The target is a class I SAM-dependent methyltransferase from Flavobacterium psychrophilum.

Target sequence: MTRIEVLNTIINKKNVKNYLEIGVNRGKCLFNIVGPENRFAVDPFFNFNLWKKIKAGIKNSGNFKNKYFEVTSDDFFANNQTLLSKNKLDLAFIDGLHTYKQSLQDTLNTVKYLDEKGIIVLHDCNPLDHLAAYPAHSIDEARQD

Starting minibinder: MARRRRRRRIILFNDDEGNGTLIPVASLDYSVDPEGDVRMTIRASSGYSEDEVEAAAEFLEDLAEMLRERARRAR

Computed backbone of the complex, before any changes:
Amino acid sequence: MTRIEVLNTIINKKNVKNYLEIGVNRGKCLFNIVGPENRFAVDPFFNFNLWKKIKAGIKNSGNFKNKYFEVTSDDFFANNQTLLSKNKLDLAFIDGLHTYKQSLQDTLNTVKYLDEKGIIVLHDCNPLDHLAAYPAHSIDEARQD
Amino acid sequence: MARRRRRRRIILFNDDEGNGTLIPVASLDYSVDPEGDVRMTIRASSGYSEDEVEAAAEFLEDLAEMLRERARRAR
Repeated sequence: MTRIEVLNTIINKKNVKNYLEIGVNRGKCLFNIVGPENRFAVDPFFNFNLWKKIKAGIKNSGNFKNKYFEVTSDDFFANNQTLLSKNKLDLAFIDGLHTYKQSLQDTLNTVKYLDEKGIIVLHDCNPLDHLAAYPAHSIDEARQD
Repeated sequence: MARRRRRRRIILFNDDEGNGTLIPVASLDYSVDPEGDVRMTIRASSGYSEDEVEAAAEFLEDLAEMLRERARRAR
């Protein structure tokens, strides 16, 4: 199951209205999201042009509703507090291409504006992507309880 | 369908192009009581390698610590 299929399943099952994607890059995930009325895209550098946005909207009309924030995630949260307070997030997708520390910070910021039944999905559970992490010797909290 | 408290869910998964099964590596259920107390439950999938589960657990442990610190500072 791809990440796009996982996200669209959640959107349909939970009737997601407000969707946030941090780490959009070429738009492979965002442009295939179907359903949300509010679609916030955050990336310091979008790897697509106007023509790709138009083509994406023709293939999936929800993409004409995308709101693009070409800023760091830290700046996004710092400058859009009113928007996010009025439009609590039902689903957020955080791409793990960022550093481990930045992924934690993005998650913490997202929780602040997450609806009471909201879901955050992260794609970054590979230990090889966390080269700056100090050793963690606590295994009790890692166990299934 | 008992609706006890506000409950947020944080789901970690690896992309695996296997059988198309929607099984997260690990998840954290998170809620804050009206009094500011934080409640967390961590679940791990038995369908992943121990390395994958341990990586997800490390992330969730760090996240849980940051959430508890935020709650402590807000009091």

All structures and effects on binding here are computed predictions, not measurements.

Round 1 mutates the binder from R to K at position 3, F to Q at 13 and I to L at 42. Once these are in place, it is predicted to bind more loosely, so the start remains the running best. Binder F13, on the first strand, originally rests against target R3, V121 and H123, while the other two positions make no steady contact. The variant cannot be placed reliably, but losing the aromatic ring is the likeliest cause.

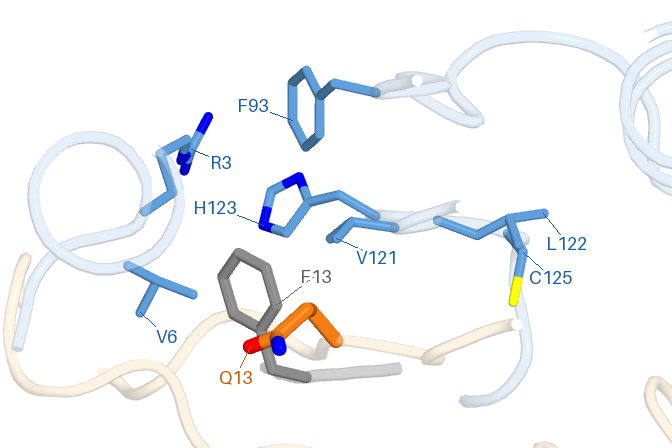
F to Q at position 13 near target R3, V121 and H123, with the old side chain gray, the new one orange and target residues blue. These views use one predicted model apiece and draw its polar contacts as dashes; the discussion ignores those that don't recur across predictions.

Round 2 evaluates F to Y at position 13, E to R at 52 and M to A at 66. The result is a far tighter predicted binder and becomes the running best. The binder shifts, and its Y13 lies against target V6 and V121, keeping the backbone pairing with L122. On the binder's helix, R52 only grazes target L131, and A66 retains target L108 but gives up L104. No single mutation can take the credit.

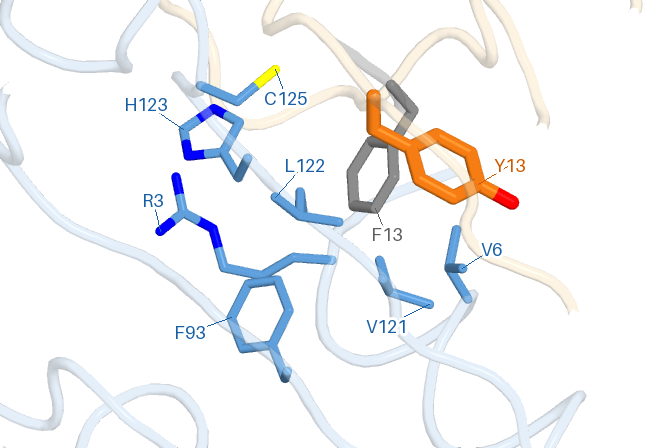
F to Y at position 13, beside target V6, V121 and L122.

Round 3 combines R to M at position 9, D to N at 51 and A to M at 66. Set against the running best, this is a far weaker predicted binder and is dropped. Beforehand, binder R9 pairs its backbone with target G118 and I120, A66 touches target L108, and D51 has no steady partner. Restoring methionine may undo part of the previous gain, but the variant has no dependable placement to show it.

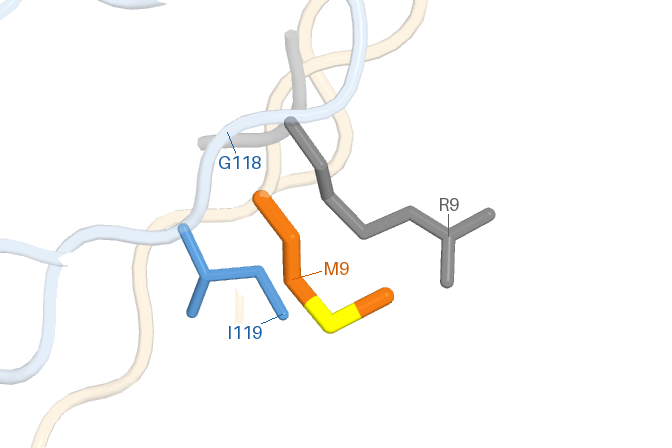
R to M at position 9, beside target G118 and I119.

Round 4 brings I to M at position 11, Y to D at 13 and T to V at 21. With these made, modelled binding is looser, and none is kept. Backbone pairing survives a shift, but binder M11 loses target I119, and D13 trades target V6 and V121 for packing and a hydrogen bond with H123. Position 21 still just brushes target M1. A polar contact seems a poor substitute for the lost hydrophobic packing.

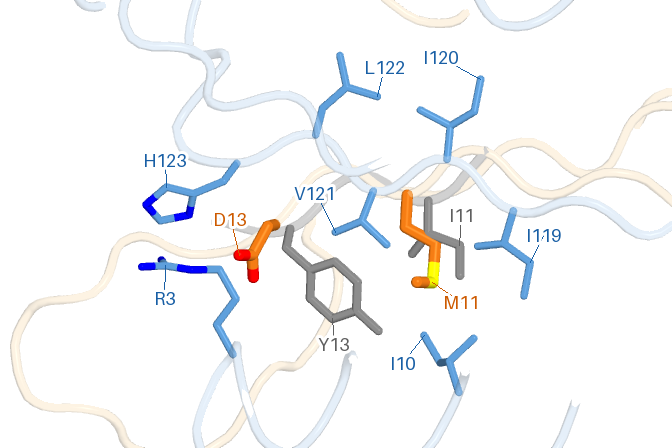
Y to D at position 13 and I to M at 11, with target I119, V121 and H123.

Round 5 tests L to I at position 12 alone. The resulting binder is predicted to be far tighter, and the mutation is carried forward. Either side chain touches target L122, but binder I10 now reaches L122 too, while binder I11 loses target I119. Isoleucine branches at its beta carbon and favors strand geometry, so it may steady the pairing strand.

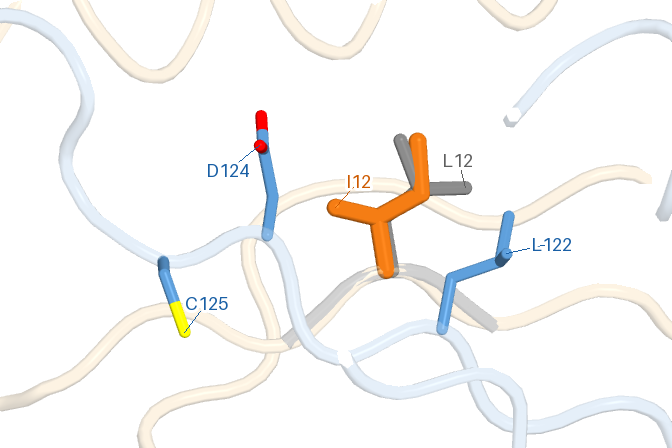
L to I at position 12, with target L122, D124 and C125.

Round 6 makes R to Q at position 9, L to K at 63 and L to A at 67. Compared with the running best, the variant is computed to bind far more weakly and is discarded. Binder L63 and L67 had together covered target L104, T107, L108 and V111, a largely hydrophobic helix face. No trustworthy arrangement emerges, plausibly because lysine brings charge to that face and alanine leaves a gap.

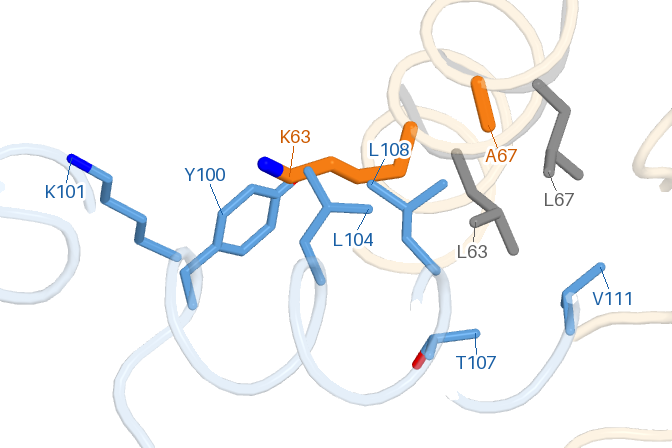
L to K at position 63 and L to A at 67, laid onto the earlier design's pose, near target L104, T107, L108 and V111.

Round 7 introduces I to L at both positions 10 and 12. Once they are in, predicted binding is far looser, so both isoleucines stay. Binder I10 had fitted against target I120 and L122, and I12 against L122, whereas the variant's placement is uncertain. Reversing round 5 probably contributes, which leaves the cost at position 10 unknown.

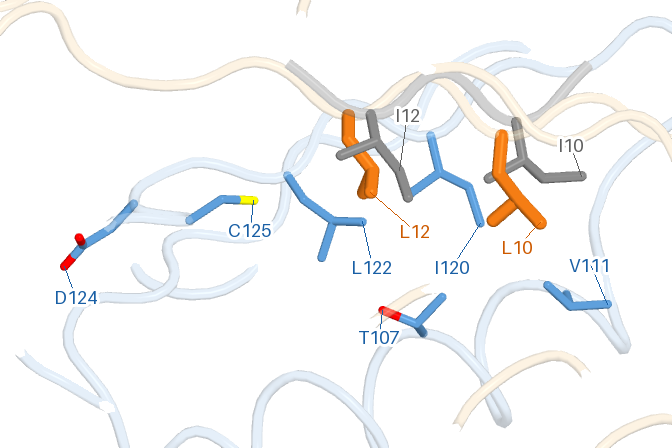
I to L at positions 10 and 12, with target T107, I120 and L122.

Round 8 examines D to F at position 15 and R to Q at 70. This gives a far looser binder in the prediction and is set aside. Binder F15 stays against target H123 and adds R3, but Q70 loses the arginine's hydrogen bond to the target L108 backbone. The binder also shifts, weakening its R8 contacts and parting its Y30 from target V111. These losses apparently outweigh the added packing.

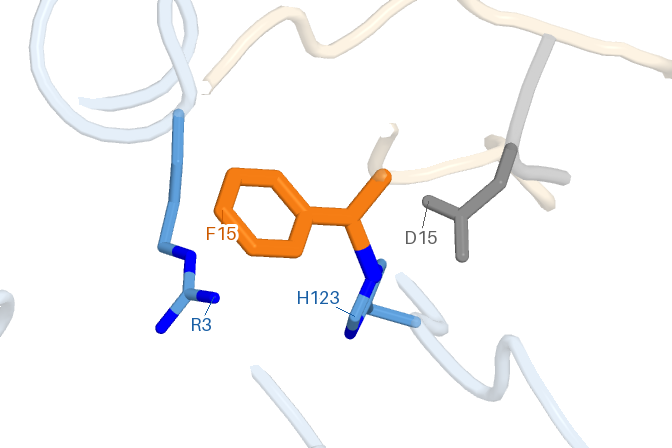
D to F at position 15, beside target R3 and H123.

Round 9 is R to E at position 6. Set against the running best, it is an equivalent predicted binder and is not retained. Binder R6 sits near the like-charged target K117, and glutamate packs against that lysine instead. Removing repulsion sounds useful, but charges on loops may be too mobile and well solvated to matter much.

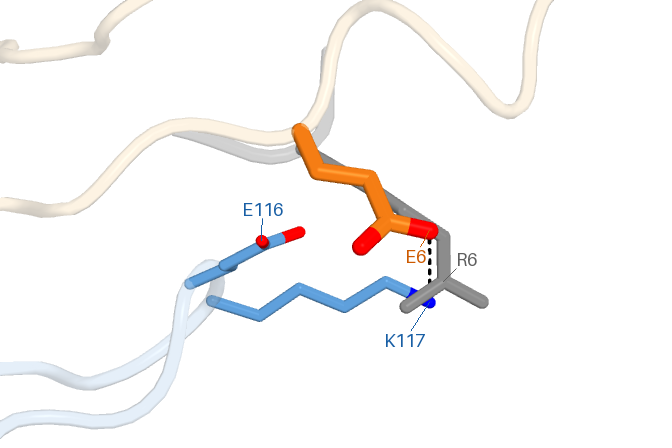
R to E at position 6 near target E116 and K117, with the old binder laid onto the new pose.

Round 10 changes R to D at position 5. With aspartate installed, the binder is expected to bind as before, and the running best stands. The arginine has no steady contact, and the aspartate only skims target K117. Binder A55 gains a contact with target P127, to no evident benefit.

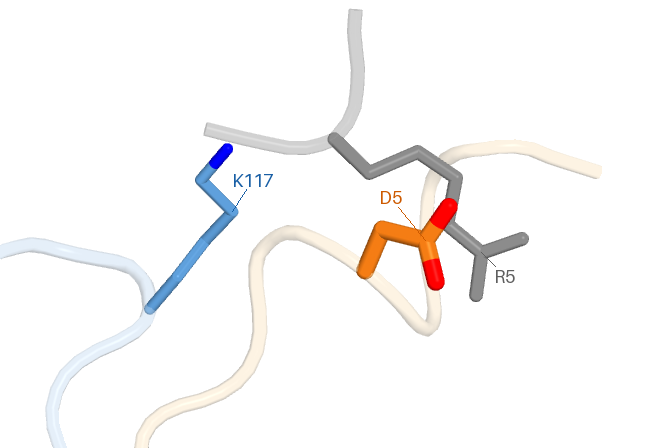
R to D at position 5, beside target K117.

Round 11 evaluates I to K at position 10, D to N at 62 and L to F at 67. The product is modelled as a far looser binder and is rejected. Previously binder I10 meets target I120 and L122, D62 hydrogen-bonds to target Y100, and L67 covers target L108 and V111. The variant finds no convincing position. Burying lysine among hydrophobic residues is a likely penalty, though either helix mutation could add to it.

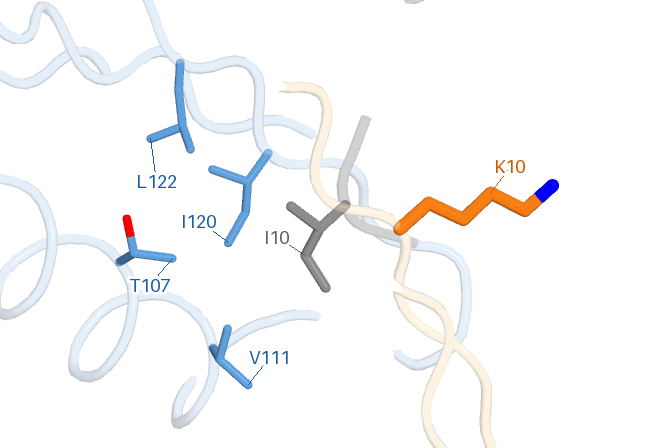
I to K at position 10, among target T107, V111, I120 and L122.

Round 12 joins Y to F at positions 13 and 30 with R to E at 52. Beside the running best, this variant is a weaker predicted binder and goes no further. Binder F13 still touches target V6 and V121, F30 still touches target V111, and position 52 has no steady contact either way. The contacts do not explain the decline.

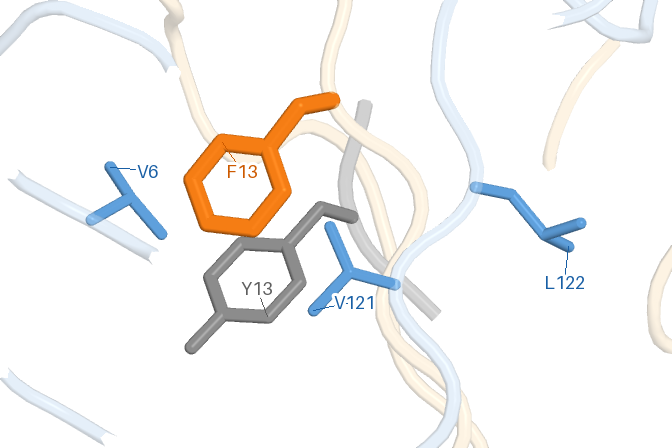
Y to F at position 13, with target V6, V121 and L122.

Round 13 makes R to Q at position 8. After the swap, computed binding is about the same, and arginine stays. Glutamine hydrogen-bonds to the backbone of target L114 and D115 and still packs against L114, although contact with E116 goes and the binder shifts its Y30 off target V111. Another long polar side chain seems adequate for this target loop.

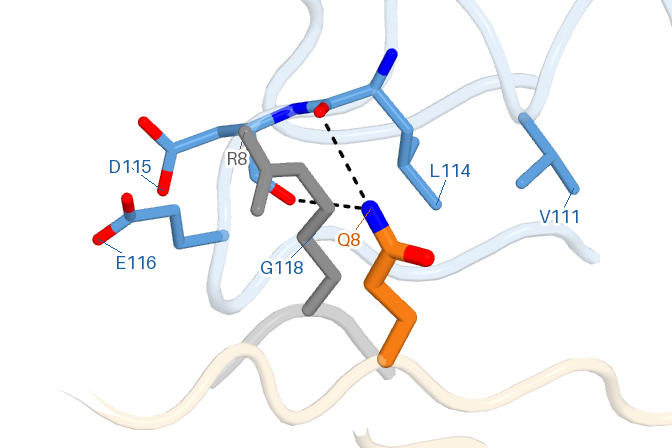
R to Q at position 8, beside target L114, D115 and E116.

Round 14 tests F to V at position 59. The resulting binder is predicted to be far looser, so phenylalanine is kept. Binder F59 spans target Y100, S103 and L104 on a helix and L122 on a strand. With valine, the binder cannot be docked with confidence, presumably because the short side chain leaves this space unfilled.

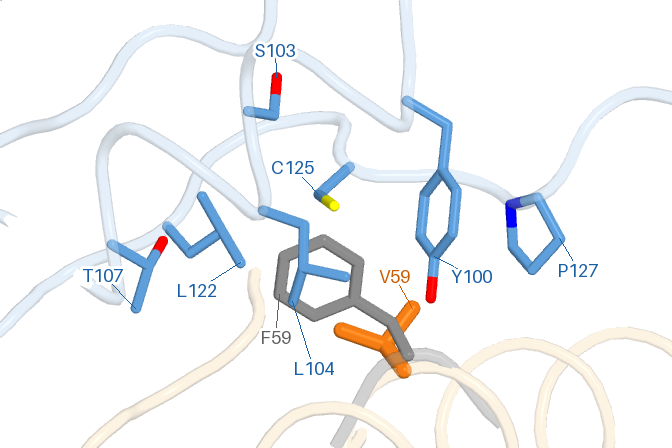
F to V at position 59, among target Y100, S103, L104 and L122.

Round 15 is L to Y at position 67. Against the running best, the variant is a far weaker binder in the model and is abandoned. Tyrosine keeps target V111 but loses L108, and binder R70 loses its hydrogen bond to that residue's backbone. Binder I10 also leaves target L122, while I12 gains target D124. The larger, more polar ring probably fits poorly between the helices.

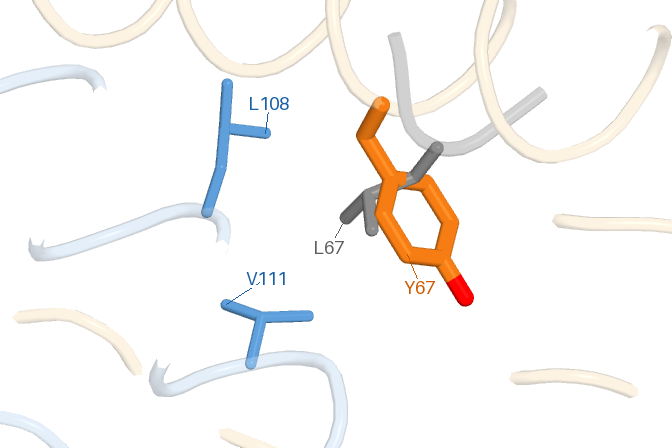
L to Y at position 67, beside target L108 and V111.

Round 16 pairs T to D at position 21 with L to F at 22. Once both are made, predicted binding is tighter, and this becomes the running best. Binder D21 hydrogen-bonds to the backbone of target M1, where threonine only packed. F22 keeps the leucine's contacts with target M1 and R3 and adds V6 and V121. As the binder shifts, its Y13 exchanges target V6 for R3 and F93. Fuller coverage of this patch may explain the gain, though neither mutation is tested alone.

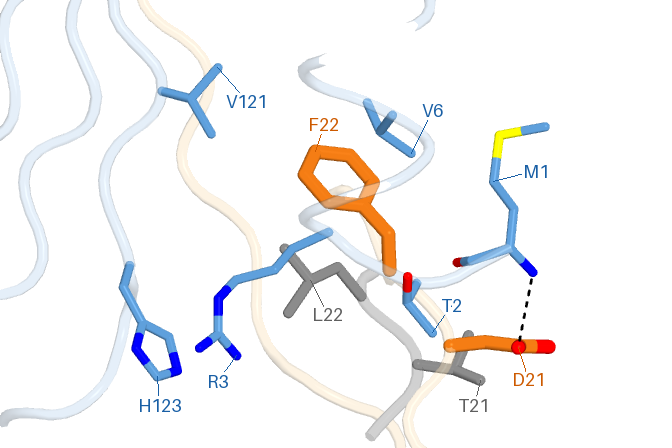
L to F at position 22 and T to D at 21, with target M1, R3, V6 and V121.

The overall best carries I12, Y13, D21, F22, R52 and A66, and is predicted to bind far more tightly than the start, with a confidently modelled interface.

Final sequence: MARRRRRRRIIIYNDDEGNGDFIPVASLDYSVDPEGDVRMTIRASSGYSEDRVEAAAEFLEDLAEALRERARRAR

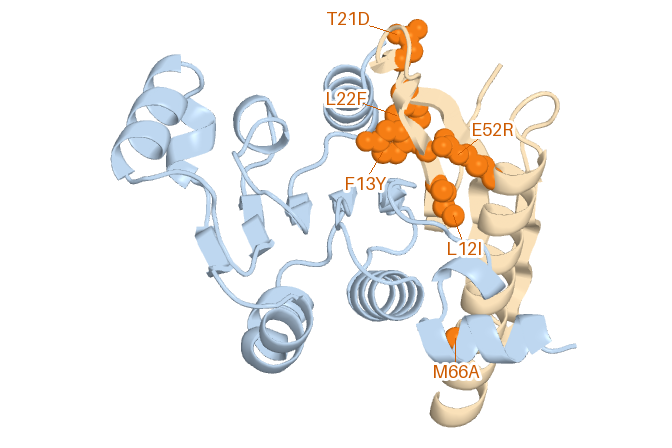
The final complex, with the target pale blue, the binder pale orange and side chains that differ from the start as orange spheres.

The predictions favor a binder whose strand, at positions 9 to 13, pairs its backbone with the target from G118 to D124. Isoleucine is preferred to leucine at binder position 12, and I10 supplies hydrophobic packing against target T107 and I120. The best design places aromatic rings at 13 and 22 over target R3, V6, F93 and V121, with D21 bonding to target M1.

On the binder's helix, the predictions favor a large aromatic at 59 and leucine at 67, with L63 and a small A66 completing the cover of the target helix from Y100 to V111. Binder D62 and R70 add hydrogen bonds at either end. Charge reversal at binder position 5 or 6, or glutamine at 8, makes little predicted difference. The clearest things to avoid are shrinking F59 and putting tyrosine at 67. Combined mutations also argue, less directly, against lysine at 10 or 63 and against a nonaromatic polar residue at 13.